# Editing a nanobody against a Vibrio DUF7683 protein

The target is a DUF7683 domain-containing protein from an unclassified Vibrio.

Target sequence, possibly one domain of the protein: MSRVIRYFDKVTEDFVDEITLPDIALKELQESFGTSSDDPMYEVFPIGEQNSIFLKRYVDVNFDFVKFDYFLDYDAD

Starting nanobody, numbered sequentially along the chain: QVQLQESGGGLVQPGGSLRLSCSASGSDLIMFAAGWYRQALGKQRELVANIAGRGYIKYIDSVKGRFTISRDNAKNMVYLQMNSLKPEDTAVYFCNALLRATPLSDDFDVYWGQGTQVTVSS

This is the structural model for those sequences.
Amino acid sequence: MSRVIRYFDKVTEDFVDEITLPDIALKELQESFGTSSDDPMYEVFPIGEQNSIFLKRYVDVNFDFVKFDYFLDYDAD
Amino acid sequence: QVQLQESGGGLVQPGGSLRLSCSASGSDLIMFAAGWYRQALGKQRELVANIAGRGYIKYIDSVKGRFTISRDNAKNMVYLQMNSLKPEDTAVYFCNALLRATPLSDDFDVYWGQGTQVTVSS
Repeated sequence: MSRVIRYFDKVTEDFVDEITLPDIALKELQESFGTSSDDPMYEVFPIGEQNSIFLKRYVDVNFDFVKFDYFLDYDAD
Repeated sequence: QVQLQESGGGLVQPGGSLRLSCSASGSDLIMFAAGWYRQALGKQRELVANIAGRGYIKYIDSVKGRFTISRDNAKNMVYLQMNSLKPEDTAVYFCNALLRATPLSDDFDVYWGQGTQVTVSS
């Protein structure tokens, strides 16, 4: 089981790639994405500028929101 | 306001089939991603299948080969064809979708449906 950043070309909507995240405490994710403490966060969440600042503490990603749409996703493996 | 509405649930015998539909009504926006999630009694909600962008699709292992997610973007519909149903597929099934909040924006909003009951029992 892992969480990933999954991103798509903004114009074509084609899948581009994914980046596996290290283990991040669920509570921190809930706070960044504004979800309830009861939400295990198994659905897809859009990553915006504020979320990207949080995520860059854990992974070295150069976000380009002009070119791509980014999502937090959960892979059950 | 956007509303997601599931339909197609019901009672079916093991080995049977059901087709779930999810409609996004009241929206001028195009659905970017949608998925089906299920919650069995006393358990946490889990992913079943997700579709995103142009043709990105994933399933959990327990439904691969039996379930098929698809969508019709022109109608803002997403579907789950469920074949070879098993008692362990019994759950409330929820539709989830990400739509652009306004045209041409980078913002997406997340929506959930009310759920539809699927019961697989002999």

All structures and outcomes here are computed rather than measured, so every statement about binding is a prediction from a modeled interface.

## 1. F32L

F32L ranks far below the starting nanobody, which remains the working design. In the binder's CDR1, F32 lies against target F8, E13 and F71. Leucine keeps F71 and reaches D69 but gives up F8 and E13. A flat aromatic ring probably spans this surface in a way that a smaller, branched side chain cannot.

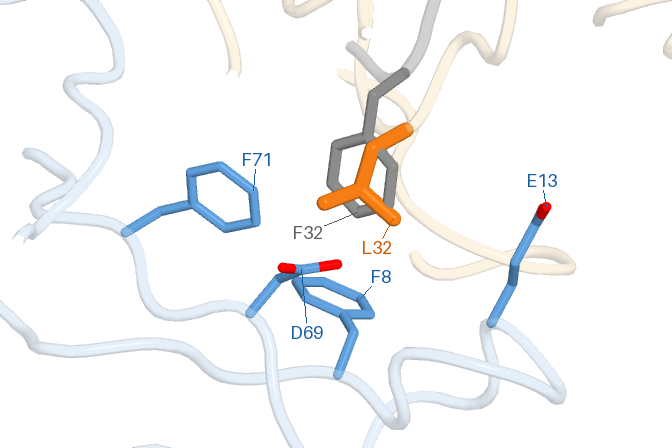
F32L beside target F8, E13, D69 and F71, with the old side chain in gray, the new one in orange and target residues in blue. These views use one predicted model apiece and draw its polar contacts as dashes; the discussion ignores those that don't recur across predictions.

## 2. A52M

With A52M, predicted binding is stronger, and this variant becomes the working design. The CDR2 alanine reaches only target F8, whereas methionine extends to V44 and F71 as well. Its long, flexible, nonpolar side chain appears to fill space over a hydrophobic patch that alanine leaves partly uncovered.

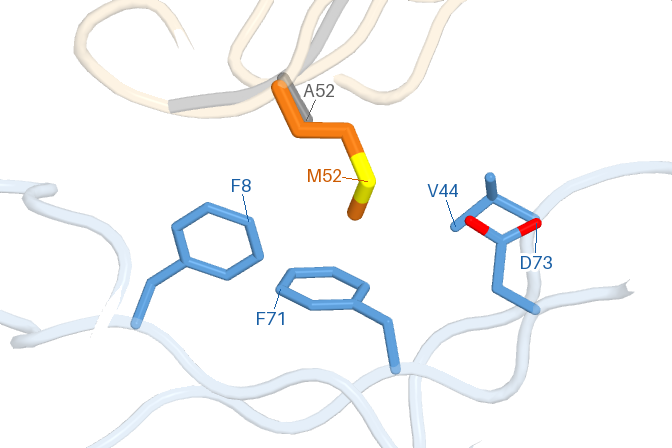
A52M with target F8, V44, F71 and D73.

## 3. R100H

R100H leaves the ranking about level and is not carried forward. In CDR3, R100 forms a salt bridge with target D69 but also sits near the positive K10. Histidine has no lasting contact with the target. Losing an attraction and a repulsion together may come out roughly even.

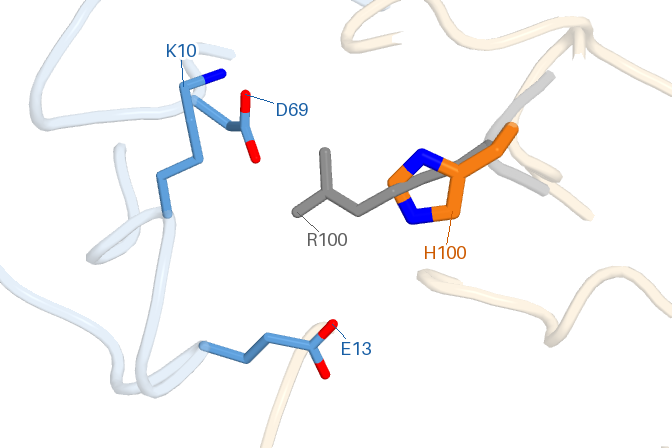
R100H near target K10, E13 and D69.

## 4. K58R+R100K

Predicted binding is essentially unchanged by K58R+R100K, so the working design stands. Arginine at CDR2 position 58 preserves the salt bridges to target D73 and D75, loses the hydrogen bond to the Y74 backbone, and leans against target R6. K100 pairs with target E13 in place of D69. Both edits conserve positive charge, which plausibly explains the tolerance.

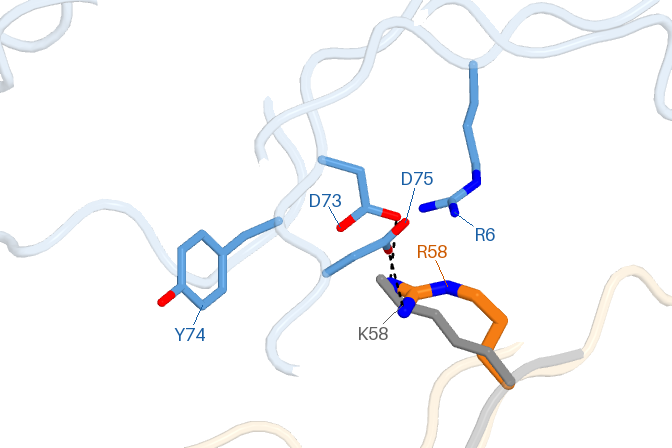
K58R among target R6, D73, Y74 and D75.

## 5. R54K

The R54K variant ranks about the same as the working design and is set aside. CDR2 residue 54 loses its salt bridge to target D14 and its hydrogen bond to the T12 backbone. Lysine still rests along E13 and D14, and the main-chain hydrogen bond with E13 survives. Arginine's own polar contacts therefore seem to add little.

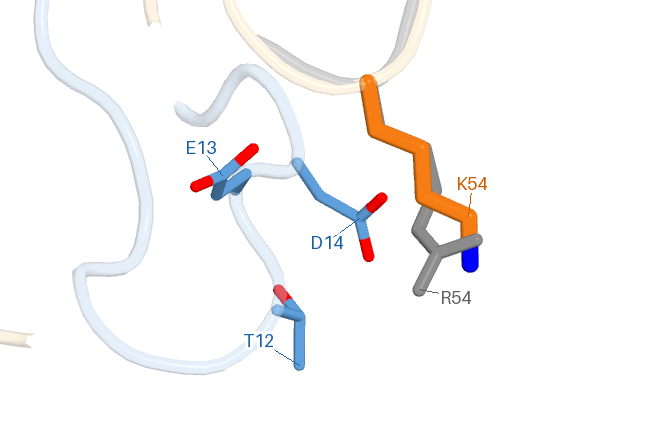
R54K alongside target T12, E13 and D14.

## 6. M52Y

M52Y weakens predicted binding, and methionine stays. Tyrosine still meets target F8 and V44 and adds a hydrogen bond to D73, but it loses F71. The likely reading is that a rigid ring conforms to this patch less well than methionine does, and the new polar contact does not make up the difference.

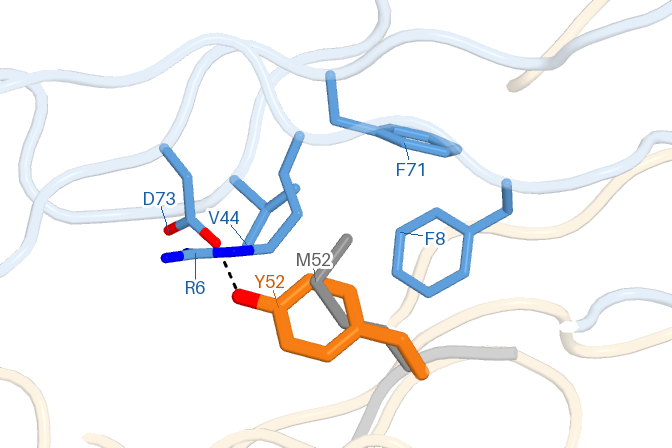
M52Y with target R6, F8, V44, F71 and D73.

## 7. K58N+F108I

Together, K58N+F108I rank far lower and are dropped. The short, neutral N58 loses the salt bridges to target D73 and D75 and the hydrogen bond to the Y74 backbone. In CDR3, I108 retains target P46 and F71 but no longer covers D69. I suspect the lost charge pairing matters, although this variant cannot separate it from the lost ring.

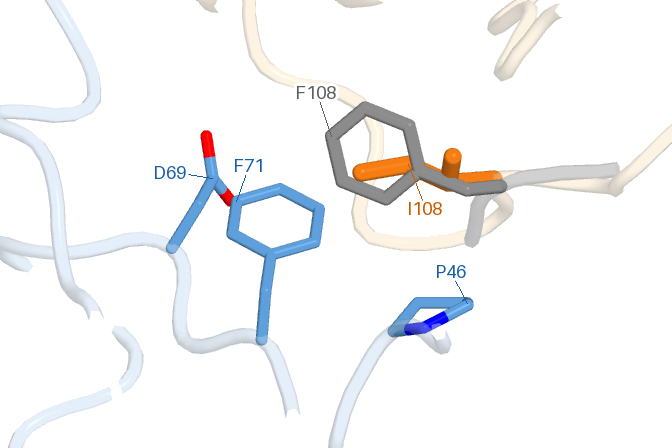
F108I against target P46, D69 and F71.

## 8. L98K

Predicted binding is weaker with L98K, and the working design keeps leucine. This CDR3 residue sits against target V44 and F71. Lysine leaves F71, lies along V44 and P46, and hydrogen-bonds to the V44 backbone. That bond probably does not repay the lost hydrophobic contact and the cost of bringing a charge into nonpolar surroundings.

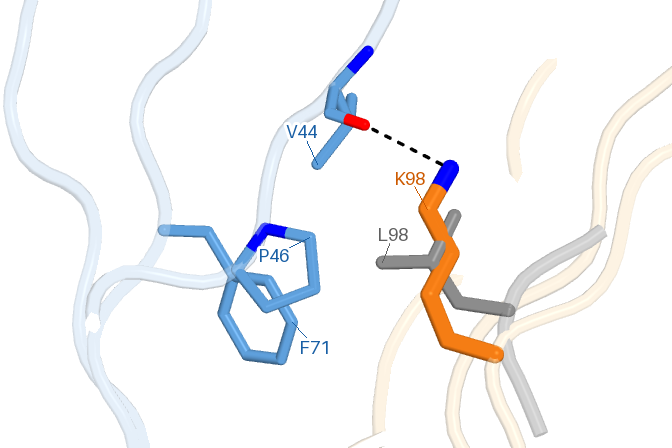
L98K near target V44, P46 and F71.

## 9. R100K

On its own, R100K makes no appreciable difference to the ranking and is not adopted. As in variant 4, lysine trades the salt bridge with target D69 for one with E13 and is no longer close to K10. Taken with the histidine result, this suggests that the D69 pairing is dispensable.

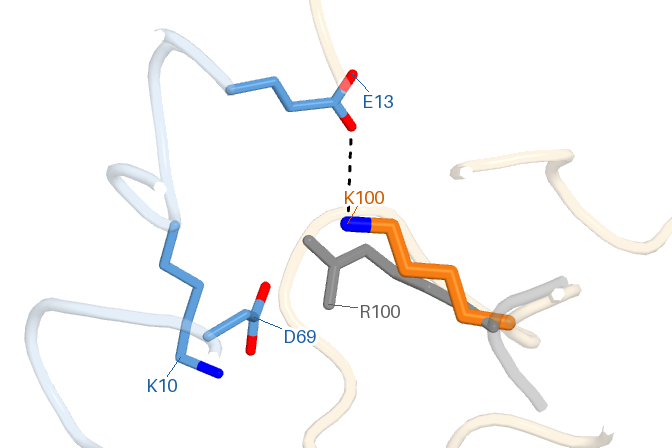
R100K with target K10, E13 and D69.

## 10. R100G

R100G ranks lower, so arginine remains. Glycine has no persistent target contact, while binder V110 picks up target F45. Histidine also lost the D69 salt bridge and paid no penalty, so the contacts do not explain this drop. Glycine may instead make CDR3 too flexible to hold its shape.

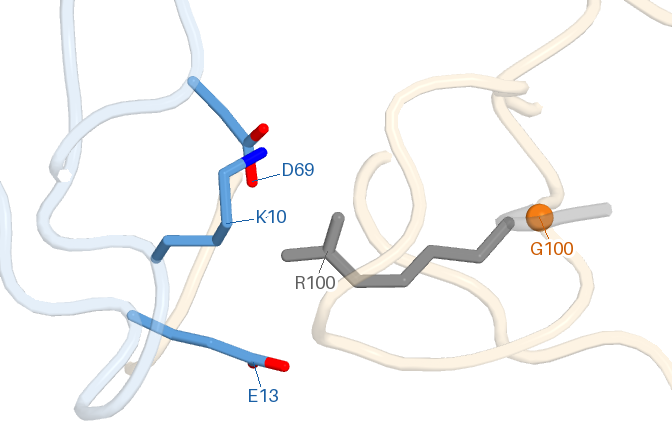
R100G beside target K10, E13 and D69.

## 11. G53V+L98Y

Predicted binding is much weaker for G53V+L98Y, and neither edit is kept. In CDR2, G53 only grazes target F8 and E13, whereas valine presses against E13. Y98, like K98, exchanges target F71 for P46 and a hydrogen bond to the V44 backbone.

The neighbors suffer too: binder M52 loses target V44, R54 loses its main-chain bond to E13, and Y56 loses F8. This looks like a displaced CDR2, though either edit could contribute.

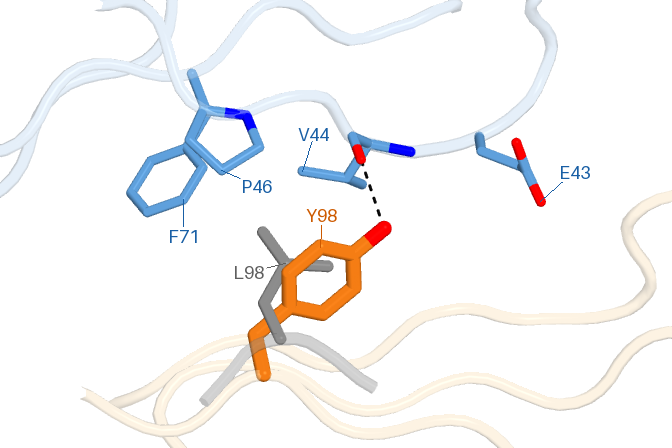
L98Y among target E43, V44, P46 and F71.

## 12. R54K+R100Q

R54K+R100Q ranks roughly even with the working design, which is retained. K54 keeps its main-chain bond and side-chain contact with target E13, and Q100 merely brushes that residue. The salt bridges to target D14 and D69 are both gone at no evident cost, further evidence that neither carries the interface.

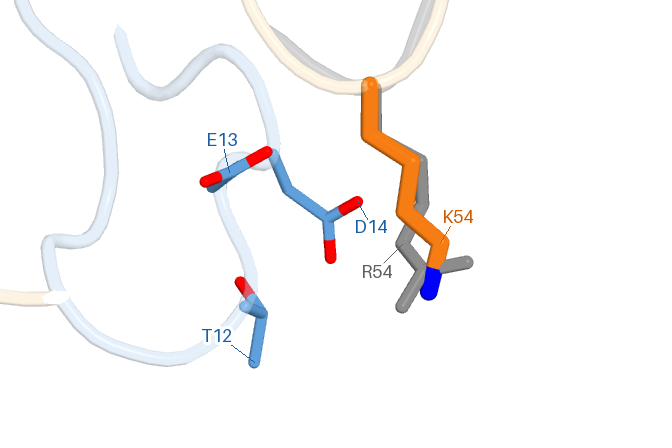
R54K next to target T12, E13 and D14.

## 13. G53N+K58Y

The G53N+K58Y variant ranks far lower and is discarded. Its placement on the target is too uncertain for new contacts to be read. Chemically, tyrosine cannot replace the lysine's salt bridges to target D73 and D75, and asparagine adds bulk where glycine lay close to F8 and E13. Either could be responsible.

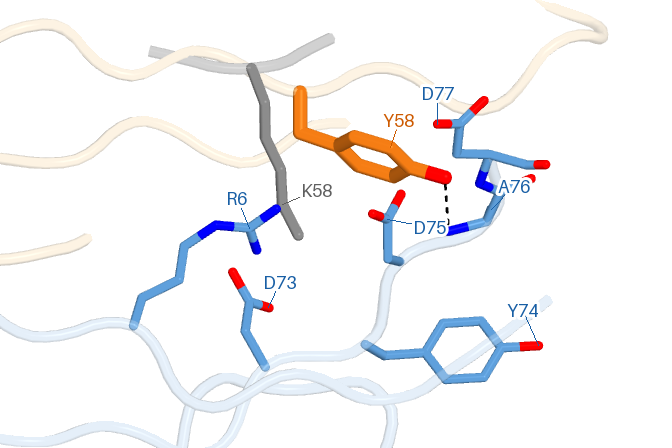
K58Y with target R6 and the stretch from D73 to D77.

## 14. Y56N

Y56N gives weaker predicted binding, so tyrosine stays. In CDR2, Y56 nestles against target R6, F8 and F15 and also hydrogen-bonds to R6. Asparagine holds on to F8 alone. The site seems to reward a large ring with a polar tip, able to engage both the phenylalanines and the arginine.

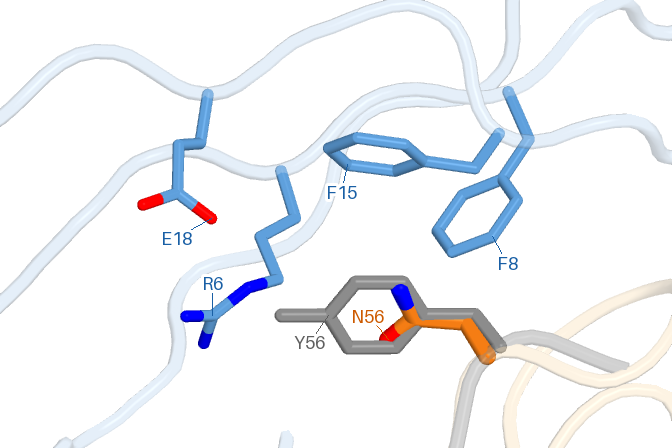
Y56N near target R6, F8, F15 and E18.

## 15. G53S+R54I

G53S+R54I falls far down the ranking and is not carried forward. S53 contacts target F8 and E13 and hydrogen-bonds to the E13 backbone. I54 still touches E13 but loses target T12, D14 and the main-chain bond to E13, which the tolerated lysine preserved. A serine side chain or a β-branched isoleucine could distort this turn, and the pair does not tell us which.

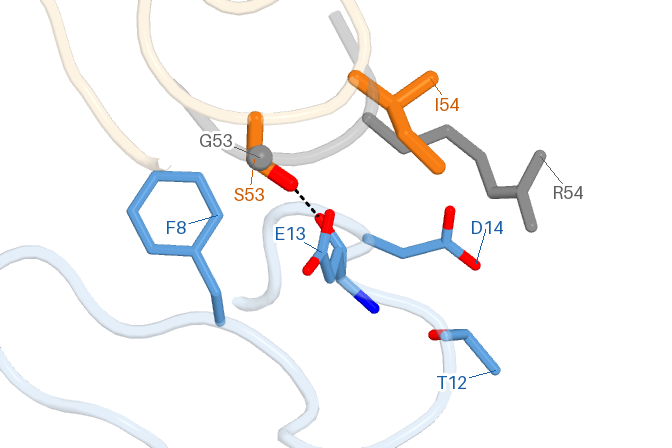
G53S+R54I with target F8, T12, E13 and D14.

## 16. L98I+D106N

L98I+D106N ranks higher and becomes the working design, with M52 still in place. I98 keeps leucine's contacts with target V44 and F71. Further along CDR3, D106 had a salt bridge to target K10 but sat near the negative D69. N106 hydrogen-bonds to K10, avoids that repulsion and touches target F65, while the backbone of binder S105 gains a hydrogen bond to K10.

The visible changes center on position 106, but neither edit is tested alone, so the gain belongs to the pair.

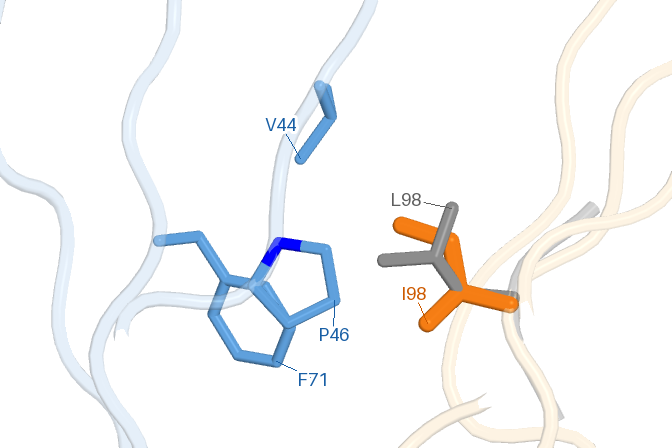
L98I against target V44, P46 and F71.

## 17. F32H+R54Y

With F32H+R54Y, predicted binding is far weaker than for the updated working design, which stands. H32 loses target F8 and only skims E13, D69 and F71. Y54 keeps the main-chain bond to E13 but loses the D14 salt bridge, and binder N106 lets go of target K10. Since the D14 bridge was expendable earlier, the smaller, more polar ring at 32 is the likelier cause, though it is not isolated.

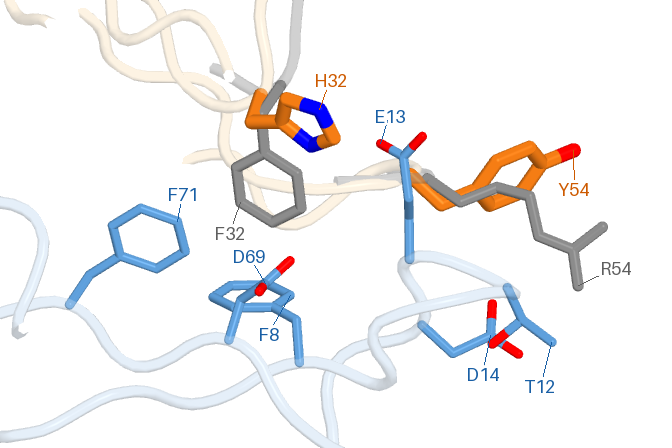
F32H+R54Y among target F8, T12, E13, D14, D69 and F71.

## 18. F32I+V110L

F32I+V110L ranks lower and is left behind. I32 retains only target F71, and L110 in CDR3 shifts from target P46 to F45. Binder F108 also loses target F71. New contacts appear, including a salt bridge from framework R71 to target E13, but apparently do not compensate. The loss of F8 echoes F32L, although the share due to V110L is unknown.

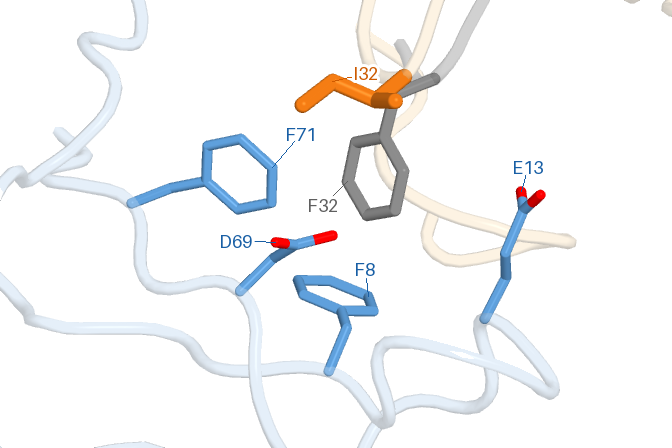
F32I beside target F8, E13, D69 and F71.

## 19. F32L+M52V

Predicted binding drops sharply with F32L+M52V, and the working design is unchanged. V52 still touches target F8, V44 and F71, but L32 keeps only F71, and binder F108 loses its hold on that target ring. F32L alone was very costly in the starting design and could account for this result, leaving the effect of valine unresolved.

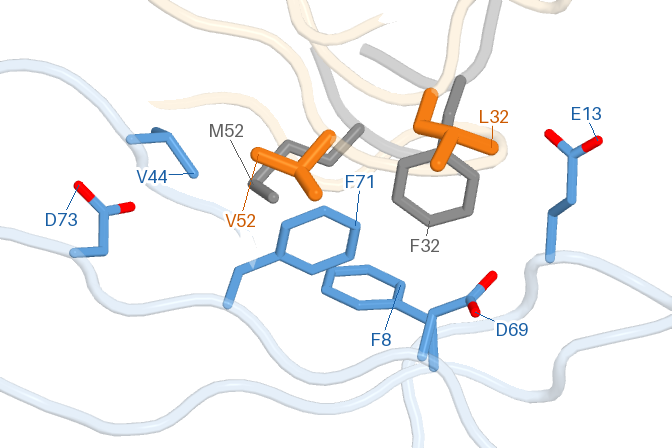
F32L+M52V with target F8, E13, V44, D69, F71 and D73.

## The final design and what the target favors

The best design overall comes from variant 16. It carries A52M+L98I+D106N, ranks far above the starting nanobody, and has a confidently predicted interface.

Final sequence: QVQLQESGGGLVQPGGSLRLSCSASGSDLIMFAAGWYRQALGKQRELVANIMGRGYIKYIDSVKGRFTISRDNAKNMVYLQMNSLKPEDTAVYFCNAILRATPLSNDFDVYWGQGTQVTVSS

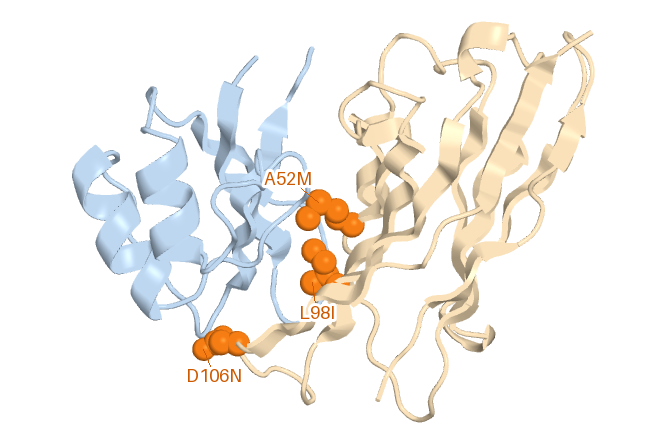
The final complex, with the target in pale blue, the binder in pale orange and side chains that differ from the start as orange spheres.

The predictions favor close, nonpolar coverage of target F8, V44 and F71. On the binder, that means phenylalanine at 32, methionine rather than alanine or tyrosine at 52, and leucine or isoleucine at 98. Tyrosine at 56 extends this surface to target R6 and F15. F108 covers target P46 and F71, though its only replacement comes with a second edit.

Charge appears to matter selectively. Lysine or arginine at binder 58 suits target D73 and D75, and both variants with a neutral residue there rank far lower, each with another edit present. The salt bridges from binder 54 and 100 seem optional. Between target K10 and D69, the predictions favor a neutral hydrogen-bonding asparagine at 106, at least alongside I98.

The predictions argue against replacing F32, putting glycine at 100, or giving up contact with target F71 for a hydrogen bond at 52 or 98. They also lean toward keeping G53 and the main-chain bond from binder 54 to target E13, since every variant with a side chain at 53 ranks far lower, although none tests that change alone.